Mutating a minibinder against a Paracoccus DUF1127 protein

The target was a DUF1127 domain-containing protein from Paracoccus.

Target sequence: MTLTATNIERRNDNGLVAKLIGSINAYILGRRVAKRTTEELNALRDRDLADLGISRLDIARLAAEARKAAVAKHLAA

Starting binder sequence: SEEEKAALLDRMLSKALEVSIGMSERGIRREDDPEVAAEYRAVRDDLKEILELSGEERIEAIKRFFKKYTNPEIIDAIYVIFKHVFKKAQ

Predicted complex (target, then binder):
Amino acid sequence: MTLTATNIERRNDNGLVAKLIGSINAYILGRRVAKRTTEELNALRDRDLADLGISRLDIARLAAEARKAAVAKHLAA
Amino acid sequence: SEEEKAALLDRMLSKALEVSIGMSERGIRREDDPEVAAEYRAVRDDLKEILELSGEERIEAIKRFFKKYTNPEIIDAIYVIFKHVFKKAQ
């Protein structure tokens, strides 16, 4: 190994810690986005949802889609 | 028919735009960070401009809108509504 064991361990630990923090941040962002999407869609009138072709039963799926999109964008950045 | 599909899409897109404008207006009122509130104002204003368009011009403006705004906390609720509408109208 071209680096001391301590340096290698510290660099690997820092990289793993950064990946863990990134995953935690992606999870928090996804939770916020899903909550916001659920709140906004639930606040719509039945007529608005019907005009969009959305059932109230769809809202959880749409919020999950928004969560997935946000997490994917965060992890790709 | 293709004419009926295009008319349905345009009507559904008008509703999607109206709802999204309302969401952005609530964002303006809720956000303590002035930079985030300013982005909500820009989103609202751009959506209002798109609402005044129709047909292919409107669709192209929607594509540009989603390229311009990328903050997931602001945009992803709006994005899933439009994605749903485009799927339903096909």
């Amino acid at each position: 190994m071209t680096l001391t064991a301590t340096n290698i361990e510290r660099r690997n630990d820092n990289g793993l810690v950064a990946k863990l923090i990134g995953s935690i941040n992606a999870y928090i962002l996804g939770r916020r986005v899903a909550k916001r999407t659920t709140e906004e869609l639930n606040a719509l009138r039945d007529r608005d949802l019907a005009d969009l072709g959305i059932s109230r039963l769809d809202i959880a799926r749409l919020a999950a889609e928004a969560r997935k999109a946000a997490v994917a964008k965060h992890l790709a950045a | 028919s293709e004419e009926e599909k295009a008319a349905l899409l345009d009507r559904m897109l008008s509703k999607a735009l109206e709802v999204s404008i309302g969401m952005s207006e609530r964002g303006i009122r809720r956000e303590d960070d002035p930079e985030v509130a300013a982005e909500y104002r820009a989103v609202r204003d751009d959506l209002k401009e798109i609402l005044e368009l129709s047909g292919e011009e409107r669709i192209e403006a929607i594509k540009r809108f989603f390229k311009k705004y990328t903050n997931p906390e602001i945009i992803d609720a709006i994005y899933v509504i439009f994605k749903h509408v485009f799927k339903k109208a096909q």

Every structure and binding outcome here came from prediction, not measurement.

1. The first variant carried M12H in the binder's first helix, where methionine rested against target L52. Predicted binding was far weaker than for the starting design, which remained the incumbent. Histidine only grazed target D51 and L52, suggesting that a polar ring was a poor substitute for a flexible hydrophobic chain.

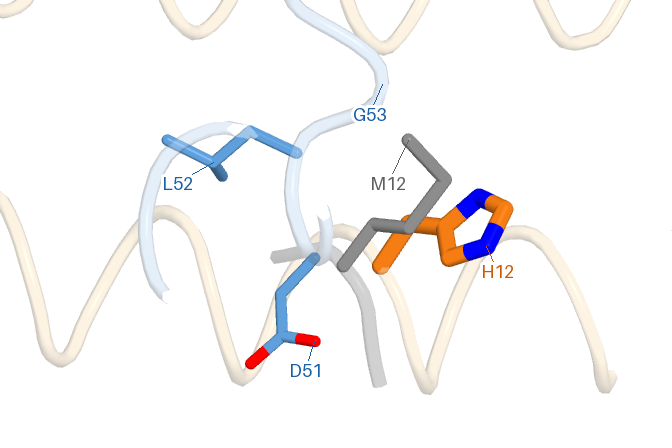
M12H beside target D51, L52 and G53, with the old side chain gray, the new one orange and target residues blue. These views use one predicted model apiece and draw its polar contacts as dashes; the text counts only contacts that most of the models share.

2. V80W, in the binder's fourth helix, replaced a valine nestled against target L62, E65 and A66. The modelled interface deteriorated sharply. Tryptophan lost the L62 contact, and binder P72 and D76 lost their hold on target A70, so the large ring probably disturbed the seating of the helix.

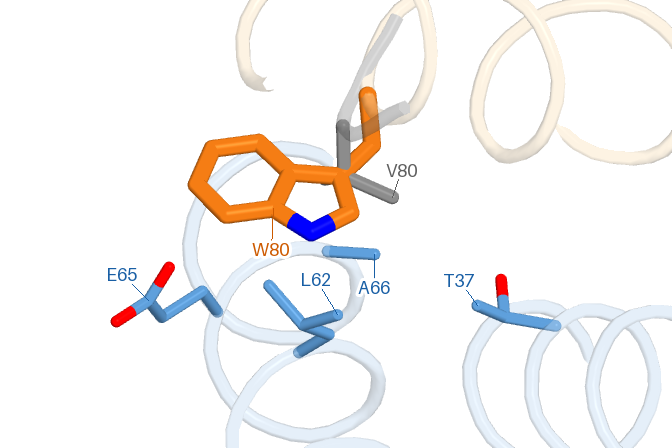
V80W with target T37, L62, E65 and A66.

3. E73A removed a fourth-helix glutamate that lay against target L29 and formed a salt bridge with target R32. Predicted binding was weaker. Alanine merely brushed target L29 and V33, and the loss of charge pairing, packing or both likely explained the decline.

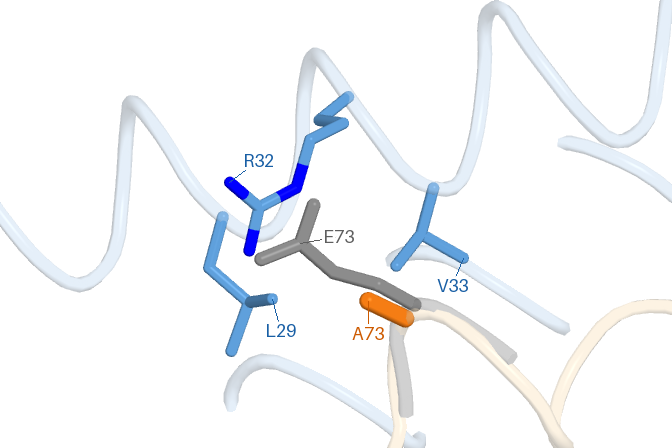
E73A with target L29, R32 and V33.

4. K15R and R26Y came together in the first helix. The lysine had touched target L52 and formed salt bridges with target D48 and D51, while the arginine had paired with target E40. The modelled interface deteriorated. Binder R15 kept both bridges but left target L52, and Y26 found no stable partner. Losing the E40 bridge was a plausible cause, though neither mutation was tested alone.

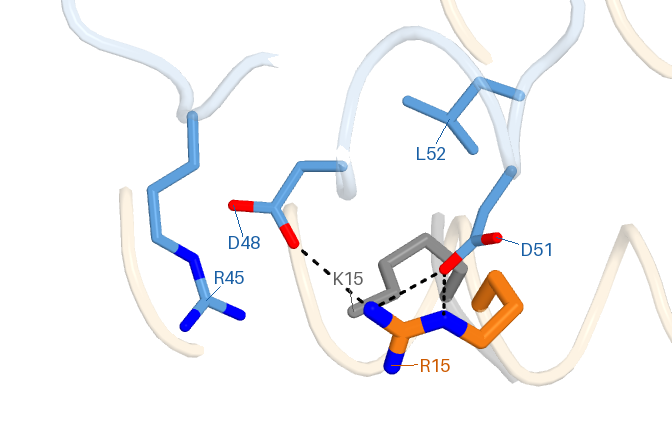
K15R with target R45, D48, D51 and L52.

5. R26K exchanged the arginine paired with target E40 for lysine. Predicted binding was essentially unchanged, and the starting design stayed the incumbent. Lysine made the same salt bridge, so either positive side chain seemed adequate.

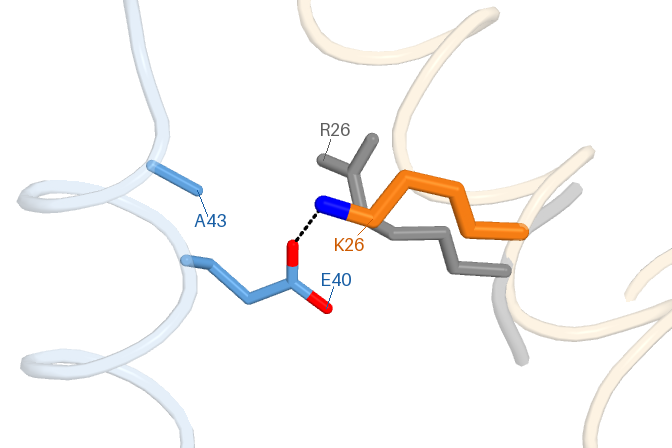
R26K with target E40 and A43.

6. A77L enlarged a fourth-helix alanine that sat against target T37. The modelled interface improved, and this variant became the incumbent. Leucine kept that contact and reached target E40, while binder M23 gained a backbone hydrogen bond with target R36. The longer hydrophobic side chain probably filled spare room along the target helix.

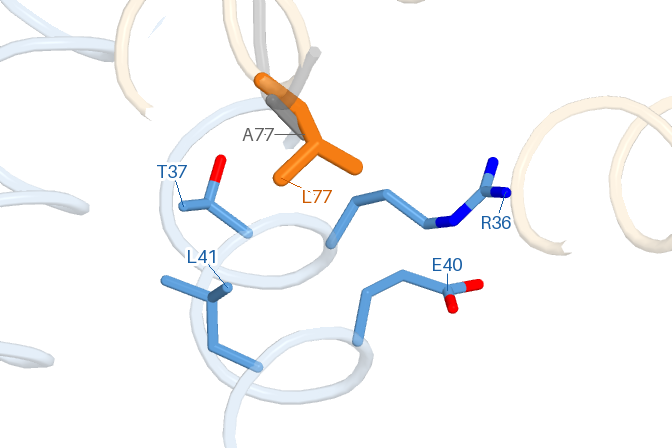
A77L with target R36, T37, E40 and L41.

7. With A77L carried forward, M23F replaced a first-helix methionine that touched target E40 and L44 and made the backbone hydrogen bond with R36. Predicted binding held level, and the mutation was not kept. Phenylalanine preserved all these interactions, apparently serving as an equivalent hydrophobic surface.

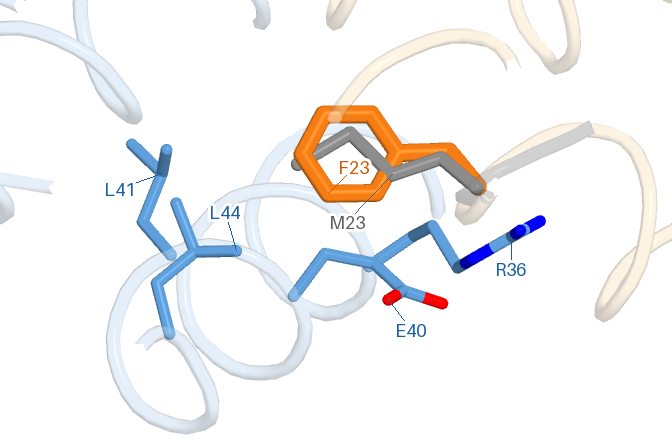
M23F with target R36, E40, L41 and L44.

8. R26K was tried again, now in an incumbent whose arginine both leaned on target E40 and paired with its charge. The modelled interface was about as good as before, and the incumbent stood. Lysine retained only the salt bridge, suggesting that charge mattered more than packing here.

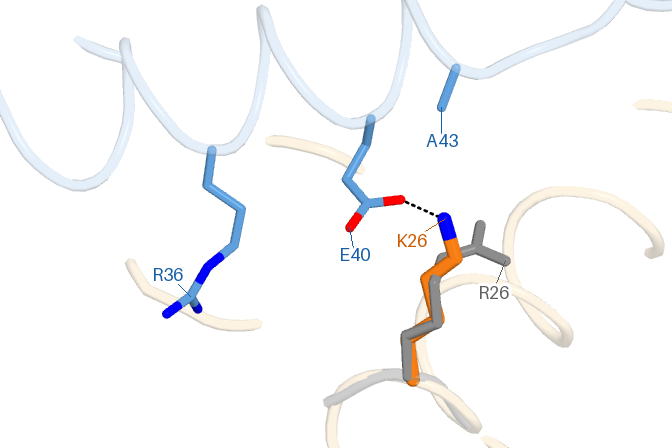
R26K with target R36, E40 and A43.

9. A16I and V19T changed the first helix where alanine had skimmed target L52 and valine had contacted target L44. Predicted binding was much weaker. Both new residues met target L52 and T19 still touched L44, but binder M12 lost its contact with L52. Isoleucine may have crowded out the methionine, or threonine's hydroxyl may have suited the leucines poorly; the variant could not separate these effects.

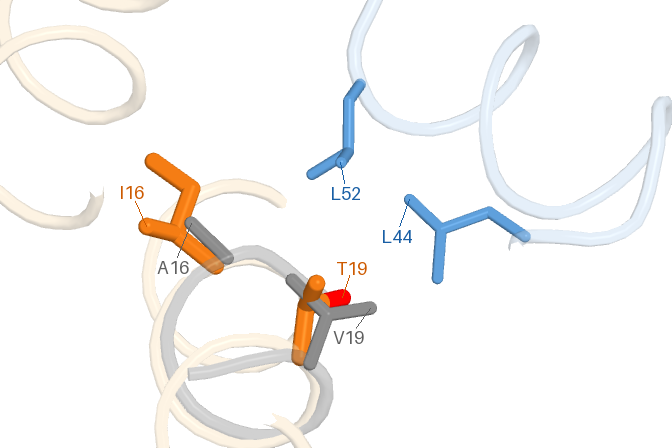
V19T and A16I with target L44 and L52.

10. R26E reversed the charge of the binder arginine that bridged to target E40. The modelled interface deteriorated. Two glutamates now lay close together, and binder M23 lost its hydrogen bond with target R36. Repulsion in place of attraction was the likely cause, consistent with the earlier tolerance of lysine.

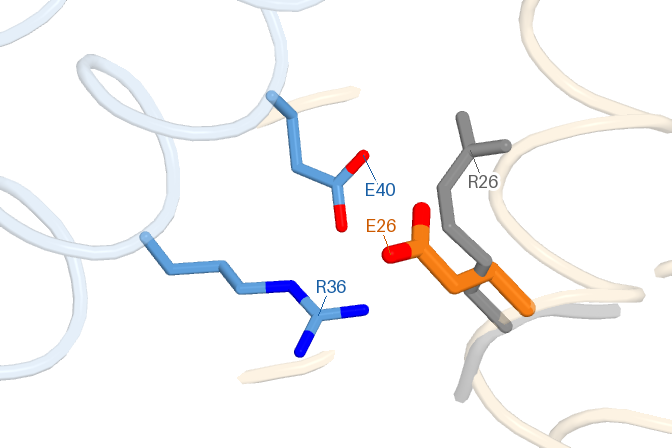
R26E with target R36 and E40.

11. R30K altered a first-helix arginine that lay near another positive residue, target R36. There was no appreciable change in predicted binding, so the arginine stayed. Lysine made no lasting contact with the target, implying that this position contributed little.

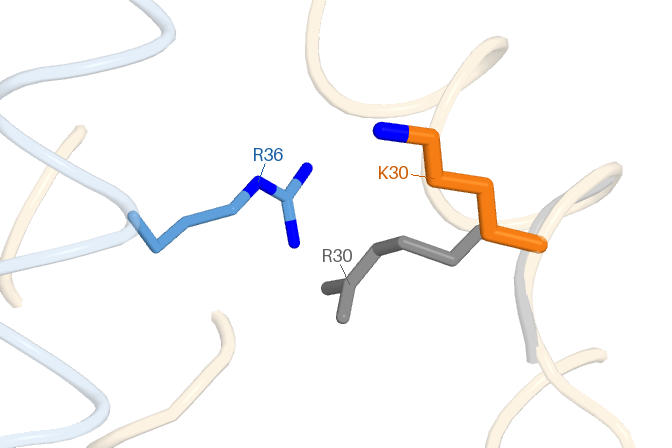
R30K with target R36.

12. L77F put an aromatic ring in place of the binder leucine that touched target T37 and E40. Predicted binding became far weaker. Phenylalanine kept both contacts and added target L41, while elsewhere some packing was gained and binder V85 left target L52. The contacts did not readily explain so large a decline, although a rigid ring might have strained a space that accommodated leucine.

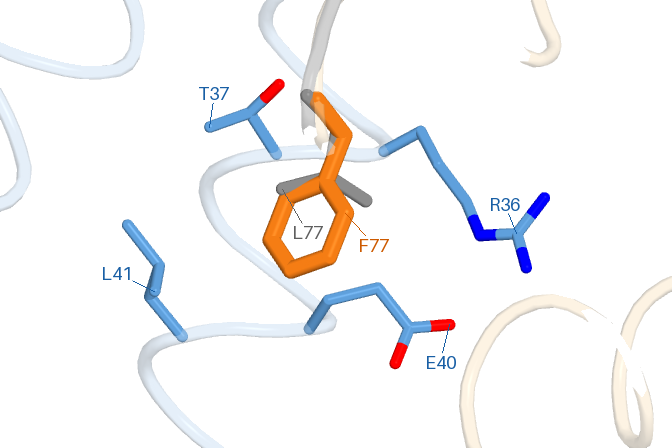
L77F with target R36, T37, E40 and L41.

13. V80Y substituted tyrosine for the binder valine seated among target L62, E65 and A66. The modelled interface deteriorated severely. The prediction did not settle on a reliable arrangement, so no new contacts could be read. As with tryptophan, the ring was probably too large for the site.

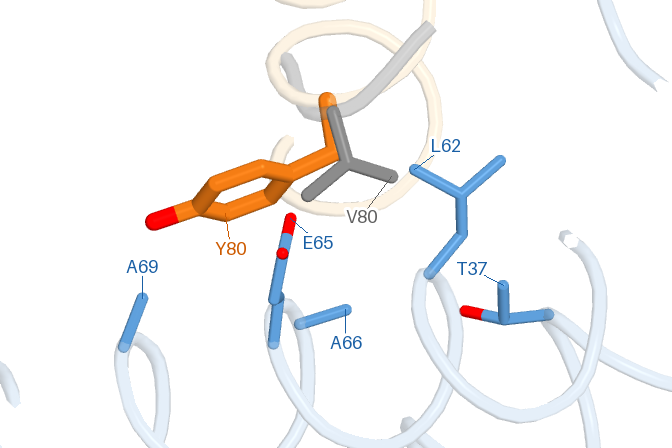
V80Y with target T37, L62, E65, A66 and A69.

14. V80I added a single carbon to the same valine facing target L62, E65 and A66. Predicted binding was weaker, though the cost was smaller than with the aromatic residues. Isoleucine touched the same partners, so the contacts gave no explanation, but the trend with size suggested a tight space.

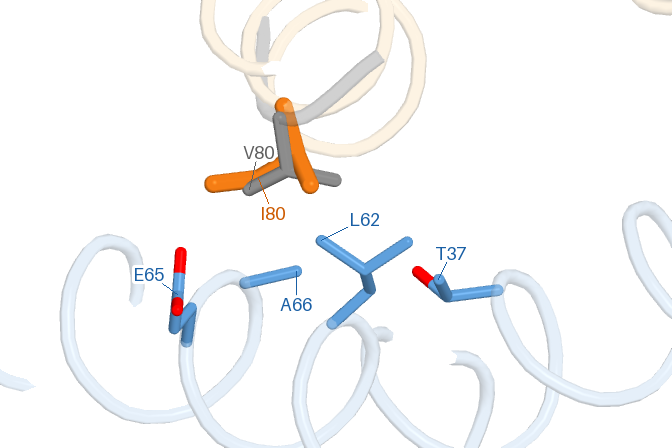
V80I with target T37, L62, E65 and A66.

15. K15H was combined with I75V. The lysine had bridged to target D48 and D51 while lying near target R45, and the fourth-helix isoleucine had scarcely reached target K73. Predicted binding stayed about the same, and neither mutation was retained. Histidine touched target D51 without either salt bridge, and valine remained peripheral. The bridges may have been worth little, or relief of repulsion from target R45 may have offset their loss.

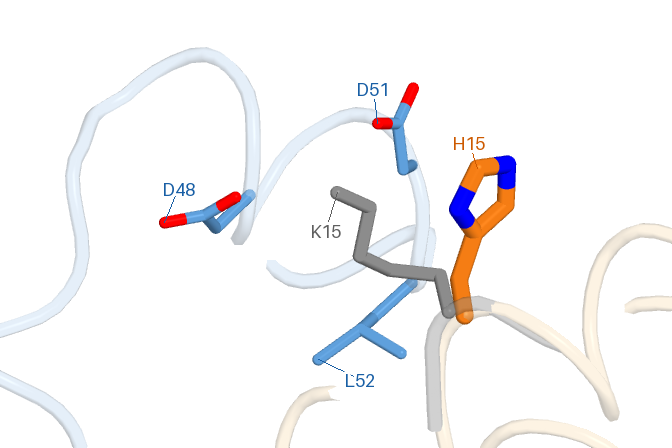
K15H with target D48, D51 and L52.

16. R30W placed tryptophan where the binder arginine had neighboured target R36. The modelled interface neither improved nor deteriorated noticeably, leaving the incumbent in place. Like lysine, tryptophan found no consistent partner, so its bulk was probably tolerated because it lay outside the packed region.

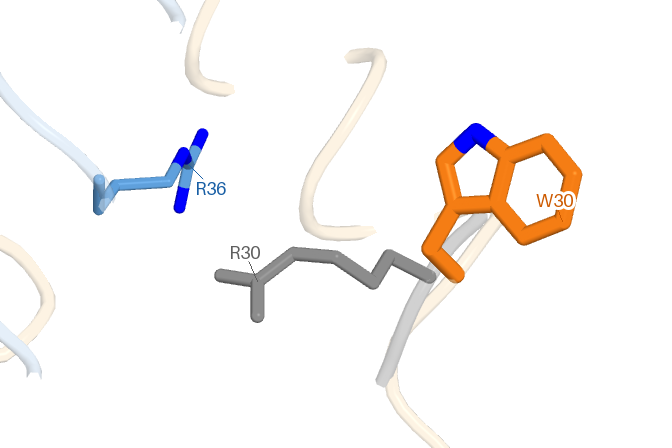
R30W with target R36.

17. E73D and D76A shortened two acidic residues in the fourth helix. The glutamate had touched target L29 and paired with R32. The aspartate had contacted target A66, A69 and A70, with a hydrogen bond to the A70 backbone and a salt bridge to target K73. Predicted binding was stronger, making this variant the incumbent. Binder D73 kept its partners and added a salt bridge and a backbone hydrogen bond with target R36. Binder A76 gave up the polar interactions but stayed against target A66 and A70, while binder T70 and Y79 gained contact with target K73 and A69, respectively. Better pairing with the arginines or a nonpolar match to the alanines could have helped, but neither mutation could be credited alone.

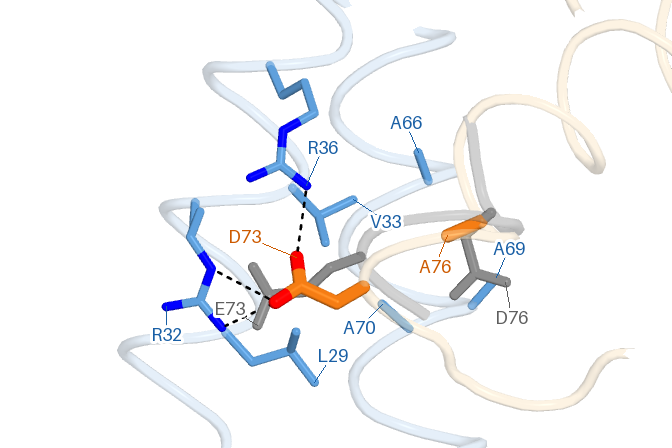
D76A and E73D with target L29, R32, V33, R36, A66, A69 and A70.

18. K88S replaced a lysine near the binder's C-terminus that made only glancing contact with target G53. Predicted binding was comparable to the incumbent's, and the mutation was dropped. Serine was just as marginal, suggesting that little depended on this side chain.

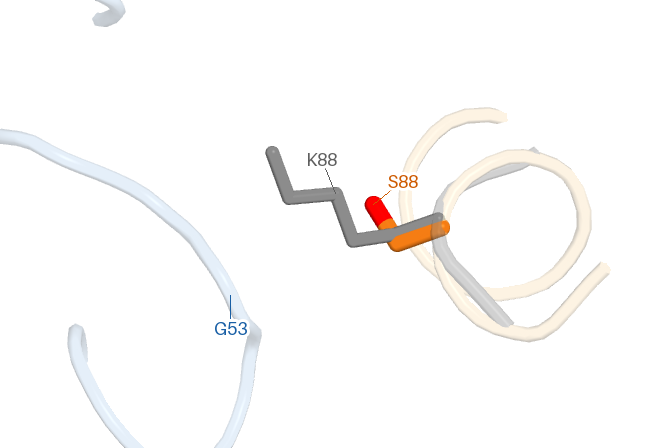
K88S with target G53.

The best design was variant 17, carrying E73D, D76A and A77L. Its interface was modelled with confidence, and its predicted binding was far stronger than the starting design's.

Final binder sequence: SEEEKAALLDRMLSKALEVSIGMSERGIRREDDPEVAAEYRAVRDDLKEILELSGEERIEAIKRFFKKYTNPDIIALIYVIFKHVFKKAQ

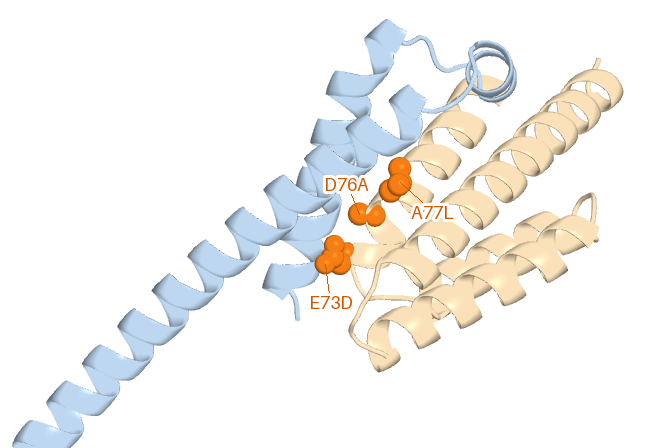
The final complex, with the target pale blue, the binder pale orange and the side chains that differ from the start as orange spheres.

The predictions favored a binder that engaged this target through its first and fourth helices, with closely matched side-chain sizes along the fourth. Valine did best at binder position 80, opposite target E65 and A66, and leucine at 77, opposite target T37 and E40. Aspartate at 73, facing target R32 and R36, was favored jointly with alanine at 76, facing the target's alanines. Binder P72, I81 and H84 also made contacts but were never varied.

On the first helix, the predictions favored methionine at 12 against target L52, the original alanine and valine at 16 and 19, methionine or phenylalanine at 23, and a positive charge at 26 for target E40. Binder positions 15, 30, 75 and 88 appeared more forgiving. The changes to avoid, as modelled, were aromatic rings at 77 or 80, even isoleucine at 80, histidine at 12, the A16I and V19T pair, a negative charge at 26, and trimming 73 to alanine.